# Nanobody mutations against a Sphingomonas PilZ domain protein

Target, a PilZ domain-containing protein from Sphingomonas: MSVQPIDAHEQRANLRLTLHAEGRLSEPYAGQHGIELLDISSTGARISTYRRFHTGQTLYLTVDQLRSIKCEVRWSRPGEVGVAFERPLHVAILEHLAAAHRT

Starting nanobody: DVQLVESGGGLVQPGGSLRLSCAASGFTFSLLTMGWFRQAPGKEREFIGAIFKGGGSTYYAVSEKGRFTISRDNSKNTLYLQMNSLRPEDTAVYYCAASDELPFGGDEDDFDYWGQGTLVTVSS

Predicted structure:
Amino acid sequence: MSVQPIDAHEQRANLRLTLHAEGRLSEPYAGQHGIELLDISSTGARISTYRRFHTGQTLYLTVDQLRSIKCEVRWSRPGEVGVAFERPLHVAILEHLAAAHRT
Amino acid sequence: DVQLVESGGGLVQPGGSLRLSCAASGFTFSLLTMGWFRQAPGKEREFIGAIFKGGGSTYYAVSEKGRFTISRDNSKNTLYLQMNSLRPEDTAVYYCAASDELPFGGDEDDFDYWGQGTLVTVSS
């Protein structure tokens, strides 16, 4: 177990990585769309897209080798959408994705 | 399809060590992310840890105290769990699991393929 200061668990839960990763968003009963992932945390992501969505709308996000992630739209604005994941990502998965997308 | 077979379970005294093996077939082994789970009597199945595909770094459940080490030998298509300083509380059926995609973490739903389990009994 990697040991951090007393906030290690909290830091892992709050980890947010800035990424510029290509991915896809799928809407139930609609097509798939190419997107760019702007950042990701254990609980959610910010996504660059020209599509507009409604708060509470269900989407599926696919990034790299990661399993398709069921998401709920938390907010949408021109060019950008914020989503929350149905199930949290472990910090090791976030770090693996970060390593794959550095430089 | 991916098939996983655990072995190495048995009776061991408290304080002892045991190494479990999981033989995999039906897929390119180096492309599988693999994990170990266990289920004690009357409890839900519990994540122990996982090892990423390839030469793979590892990660473990938050509750893991460093007594268990996961490794893999891609030339033998085998995953290992080395268990040290065993305690009666470690008595459980131990399961090997695998996914050909990156998992989200340590939930059962993150892994698609499962072995039948091997029983480890630590005498009390």

The site centres on two stretches of the target, Q65 to I69 and R87 to H96. They offer two arginines (R67 and R87), exposed backbone and nonpolar side chains (L66, I69, L89, A92 and I93). The nanobody meets them with its CDR2 and CDR3 loops. Numbering is sequential along each chain and follows no antibody scheme.

Every structure here, and every verdict on whether a mutation strengthens, weakens or maintains binding, is computed rather than measured.

## Round 1

What does F104L do to the starting design?

Prediction: F104L gives a predicted gain and becomes the current lead. In CDR3, leucine keeps the phenylalanine's packing against target L66, R67, I69 and L89, and its backbone hydrogen bond with H90. Packing on target R87 passes to binder D107, while binder P103 loses contact with target I93. The smaller side chain may fit this largely nonpolar patch more comfortably.

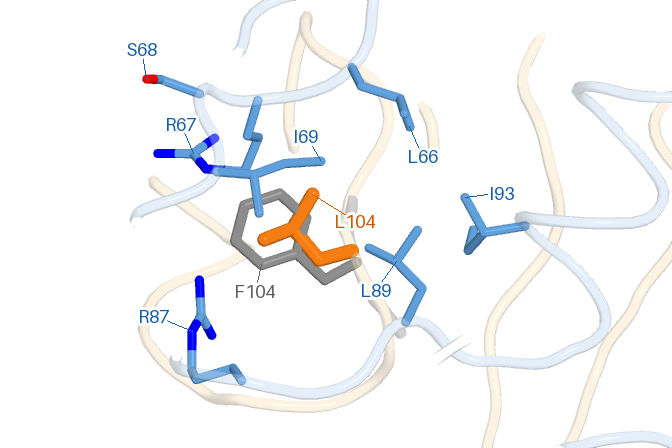
F104L, with the old side chain gray, the new one orange and target residues including L66, I69 and L89 blue. These views use one predicted model apiece and draw its polar contacts as dashes; some don't hold up in repeat predictions, and the text doesn't count them.

## Round 2

How does the current lead respond to Y59N+L102E?

Prediction: With Y59N+L102E, predicted affinity falls sharply. Y59 in CDR2 had rested against target H90, A92 and I93, and L102 in CDR3 against target Q65 and L66. The variant cannot be placed reliably. Polar replacements probably suit these surfaces poorly, but their effects cannot be separated.

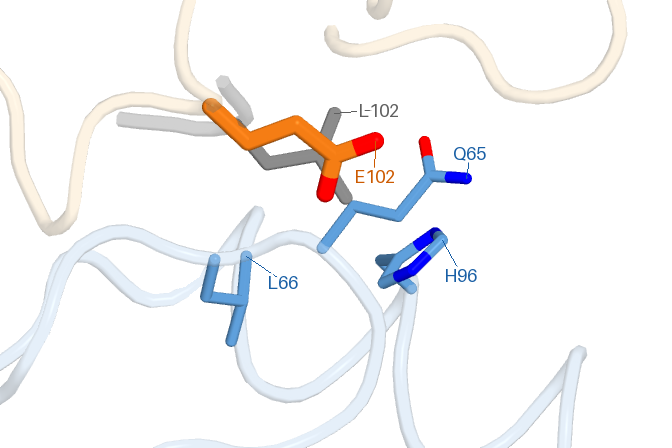
L102E beside target Q65, L66 and H96.

## Round 3

What follows from F52L+D100K?

Prediction: Predicted affinity rises, and F52L+D100K joins the current lead. In CDR2, L52 still lies against target I93 and H96 but gives up A92, and binder P103 regains target I93. CDR3 position 100 has no lasting target contact with either charge. The gain cannot be assigned to one mutation.

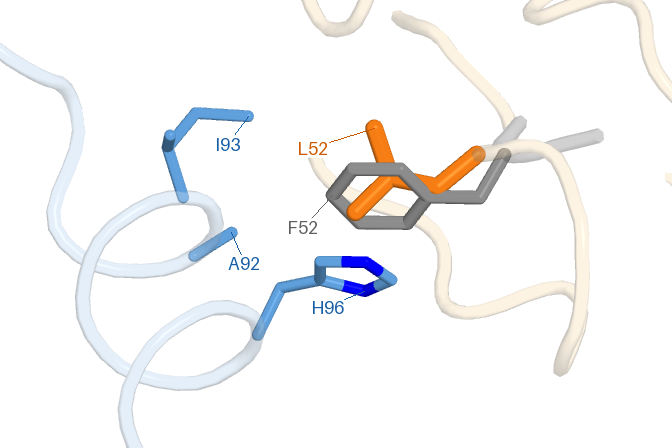
F52L beside target A92, I93 and H96.

## Round 4

What happens when D112N removes a CDR3 charge?

Prediction: D112N brings a predicted loss. Aspartate formed a salt bridge with target R67, which the neutral asparagine only grazes. Binder S99 also loses its hydrogen bond to that arginine, and a new backbone bond from binder D109 apparently does not compensate.

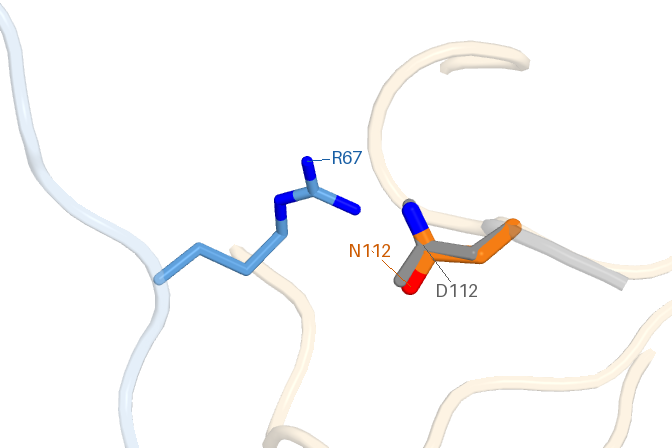
D112N beside target R67.

## Round 5

G105A adds a methyl group to CDR3. What is the effect?

Prediction: The predicted loss is large. Glycine scarcely reaches target H90, alanine only brushes P88 and H90, and binder L52 loses its packing on target I93. These small shifts hardly explain the result, so the loop may need a backbone shape that glycine adopts more easily.

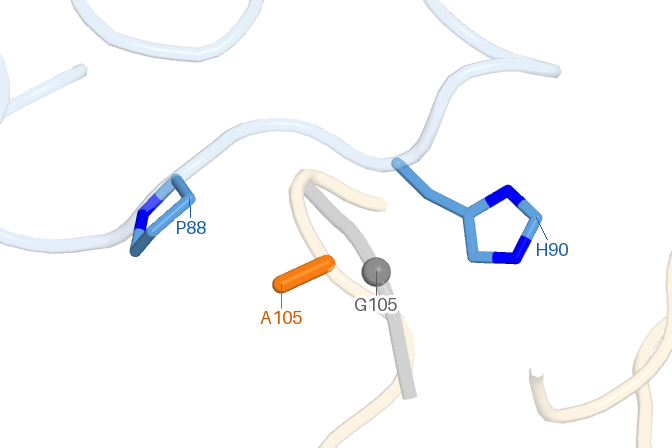
G105A beside target P88 and H90.

## Round 6

How does L102T fare?

Prediction: L102T lowers predicted affinity. Threonine preserves the backbone hydrogen bonds with target Q65 and R67 and the packing on L66, but no longer packs against Q65 or H96. Binder P103 also slips off target I93. Leucine's longer nonpolar reach seems useful here.

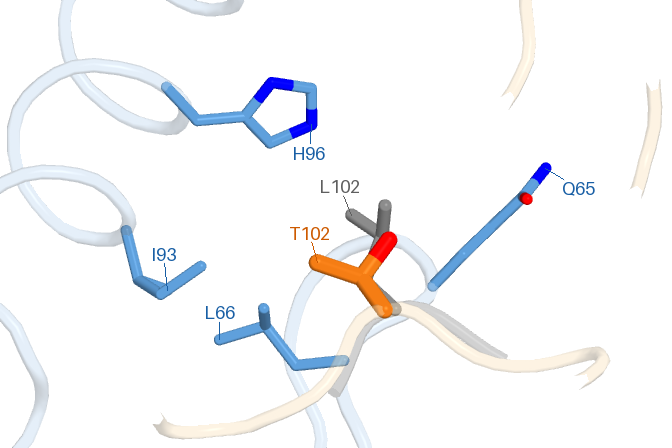
L102T beside target Q65, L66, I93 and H96.

## Round 7

What comes of L52H+P103E?

Prediction: Predicted affinity falls steeply, and no dependable bound arrangement emerges. Binder L52 and CDR3's P103 both leaned on target I93, with L52 also meeting target H96. More polar side chains plausibly cover the isoleucine poorly, though either mutation could be responsible.

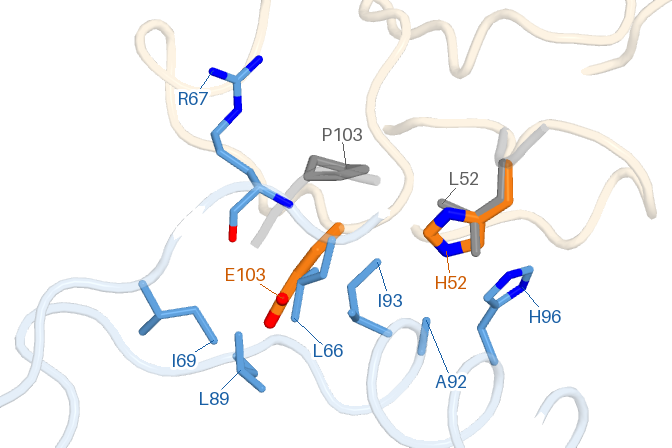
L52H+P103E laid onto the earlier design's pose, near target residues including I93 and H96.

## Round 8

What does D110Y do in CDR3?

Prediction: The result is a predicted loss. Tyrosine keeps the backbone hydrogen bond to target R67 and packs on both arginines, but trades the salt bridge with target R87 for a hydrogen bond. Binder D109 picks up a bridge to R87, while binder P103 loses target I93. The bulky ring may disturb how the loop sits.

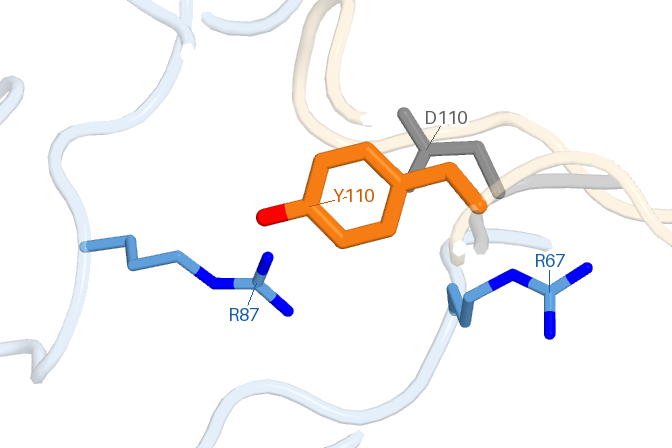
D110Y beside target R67 and R87.

## Round 9

How does L52Y+P103L compare with the current lead?

Prediction: L52Y+P103L produces a large predicted loss. The original residues both packed on target I93, and the variant has no trustworthy placement. Larger side chains could crowd this helix, or the loop could miss its proline; the pair does not tell us which.

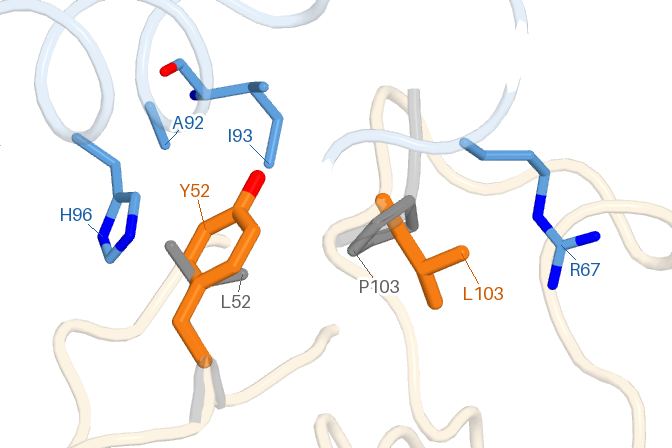
L52Y+P103L laid onto the earlier design's pose, near target R67, A92, I93 and H96.

## Round 10

What is the effect of K53T+D110E?

Prediction: Predicted affinity falls. In CDR2, lysine packed against and hydrogen-bonded to target Q65, whereas threonine merely skims H96. Binder E110 retains the backbone bond to target R67 and the salt bridge with R87, and adds packing on R67; binder D109 also gains a bridge to R87. Losing Q65 is a plausible cause, but the longer acid may contribute.

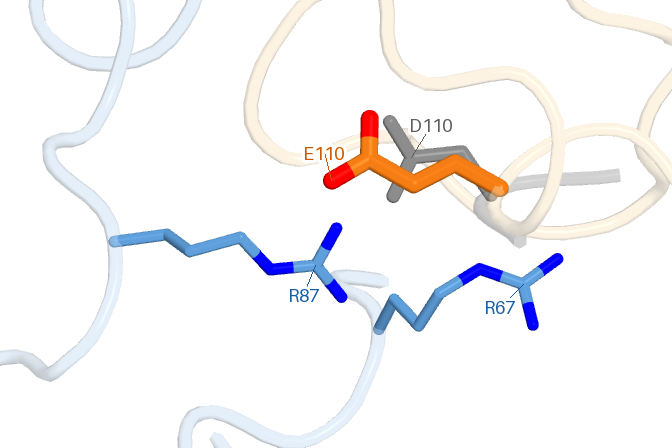
D110E beside target R67 and R87.

## Round 11

What happens with L104N?

Prediction: L104N causes a heavy predicted loss. Asparagine keeps target L89 and the backbone bond with H90, and adds a hydrogen bond to the R67 backbone. However, packing on target L66, R67, I69 and R87 disappears. Since the two side chains are similar in size, nonpolar character appears to matter.

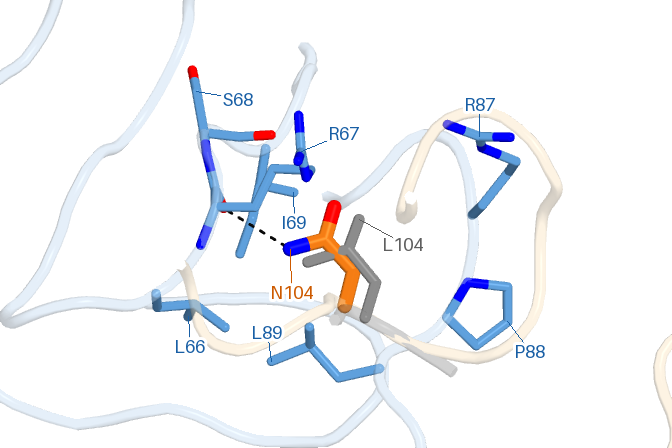
L104N among target residues including L66, R67, I69 and L89.

## Round 12

How does the design respond to Y59P?

Prediction: Predicted affinity drops far below the current lead's. Tyrosine covered target H90, A92 and I93, and the proline variant yields no reliable complex. Proline removes the ring and may also distort the local backbone.

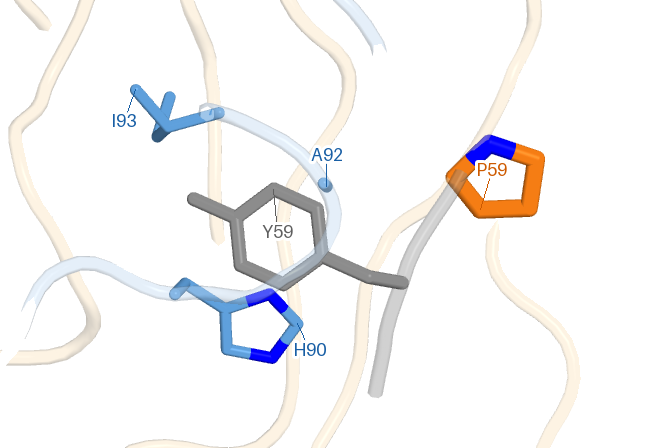
Y59P beside target H90, A92 and I93.

## Round 13

What does D107Y change in CDR3?

Prediction: D107Y earns a predicted gain and is carried forward. Tyrosine gives up the salt bridge with target R87 but still packs against it, and hydrogen-bonds to the backbone of target P88. Binder D109 takes over D110's bridge to R87 and gains a backbone bond to target R67, while framework Y60 gains one to target H90. This wider network may explain the gain.

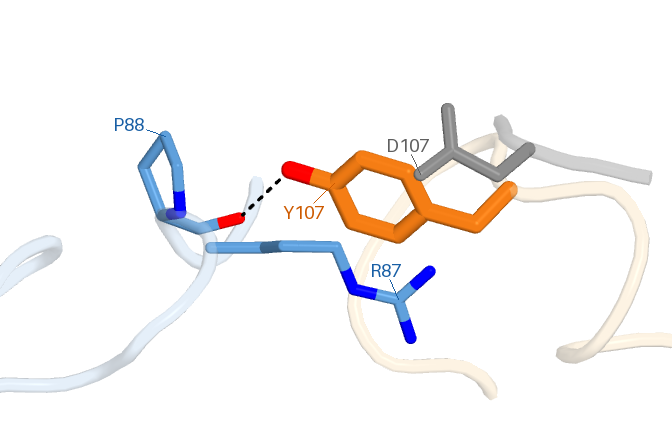
D107Y beside target R87 and P88.

## Round 14

What follows from P103V?

Prediction: P103V sends predicted affinity sharply down. Proline sat against target I93, whereas valine hardly reaches I93 or L66, and binder D109 loses its backbone bond to target R67. Valine is also nonpolar, which suggests that proline's backbone constraint matters.

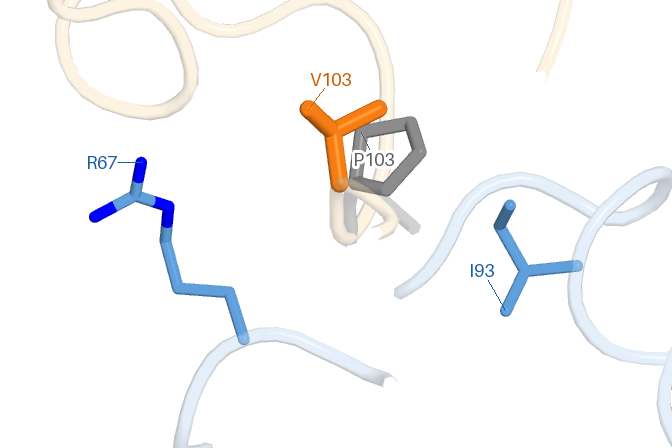
P103V beside target R67 and I93.

## Round 15

How does P103L fare on its own?

Prediction: The predicted loss is again large. With leucine replacing the proline that met target I93, no convincing complex is found. This fits a structural role for proline and suggests that P103L could account for round 9, leaving L52Y unresolved.

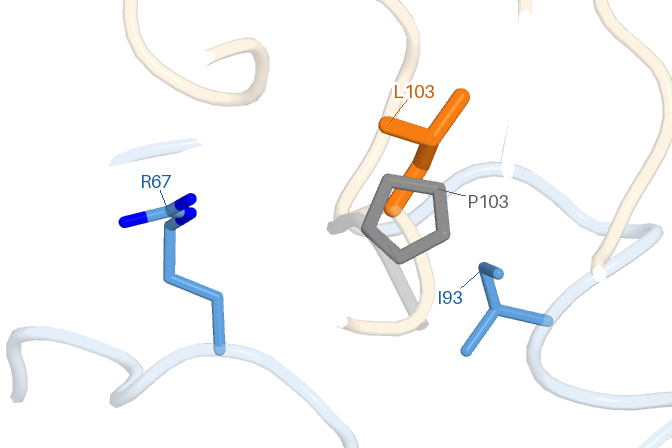
P103L beside target R67 and I93.

## Round 16

What does D109N do in CDR3?

Prediction: With D109N, predicted affinity falls. The backbone hydrogen bond to target R67 survives, but the salt bridge with R87 goes, and binder Y59 loses target I93. The charge probably matters because binder positions 107 and 110 no longer bridge to R87.

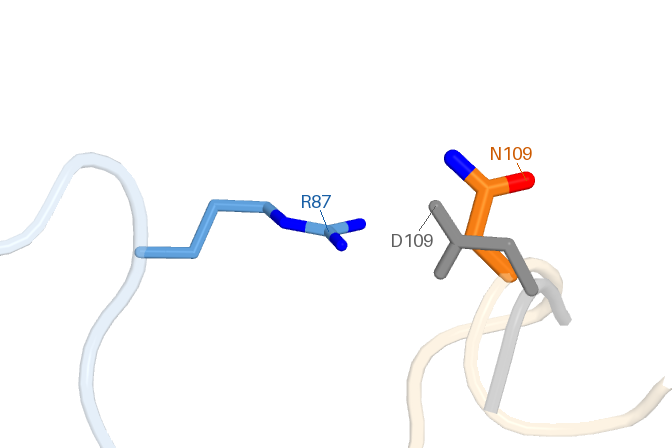
D109N beside target R87.

## The best design and what the target wants

The best design carries F52L+D100K+F104L+D107Y. It shows a large predicted gain over the start, with moderate confidence in the modelled interface.

Final nanobody: DVQLVESGGGLVQPGGSLRLSCAASGFTFSLLTMGWFRQAPGKEREFIGAILKGGGSTYYAVSEKGRFTISRDNSKNTLYLQMNSLRPEDTAVYYCAASKELPLGGYEDDFDYWGQGTLVTVSS

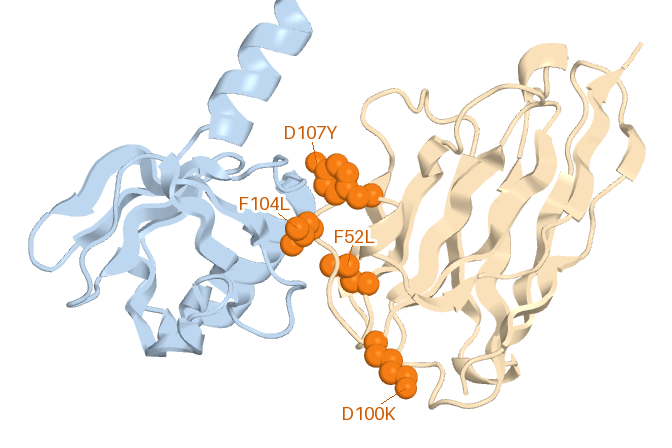
The whole final complex, with the target pale blue, the binder pale orange and side chains that differ from the start as orange spheres.

The predictions favor a nonpolar CDR3 core whose backbone pairs with the target's. Binder L102 bonds to target Q65 and R67, and binder L104 bonds to target H90 while packing on I69 and L89. Binder P103 and G105 appear to shape this loop. In CDR2, the favored design covers the target helix around I93 with L52 and Y59, and reaches target Q65 with K53.

Around the core, the predictions favor aspartate at binder 109 for target R87 and at binder 110 and 112 for target R67, with tyrosine at binder 107 reaching the target's P88 backbone. They argue against polar residues at binder 102 or 104, replacing P103 or G105, proline at 59, a bulky ring at 110, and neutralizing D109 or D112.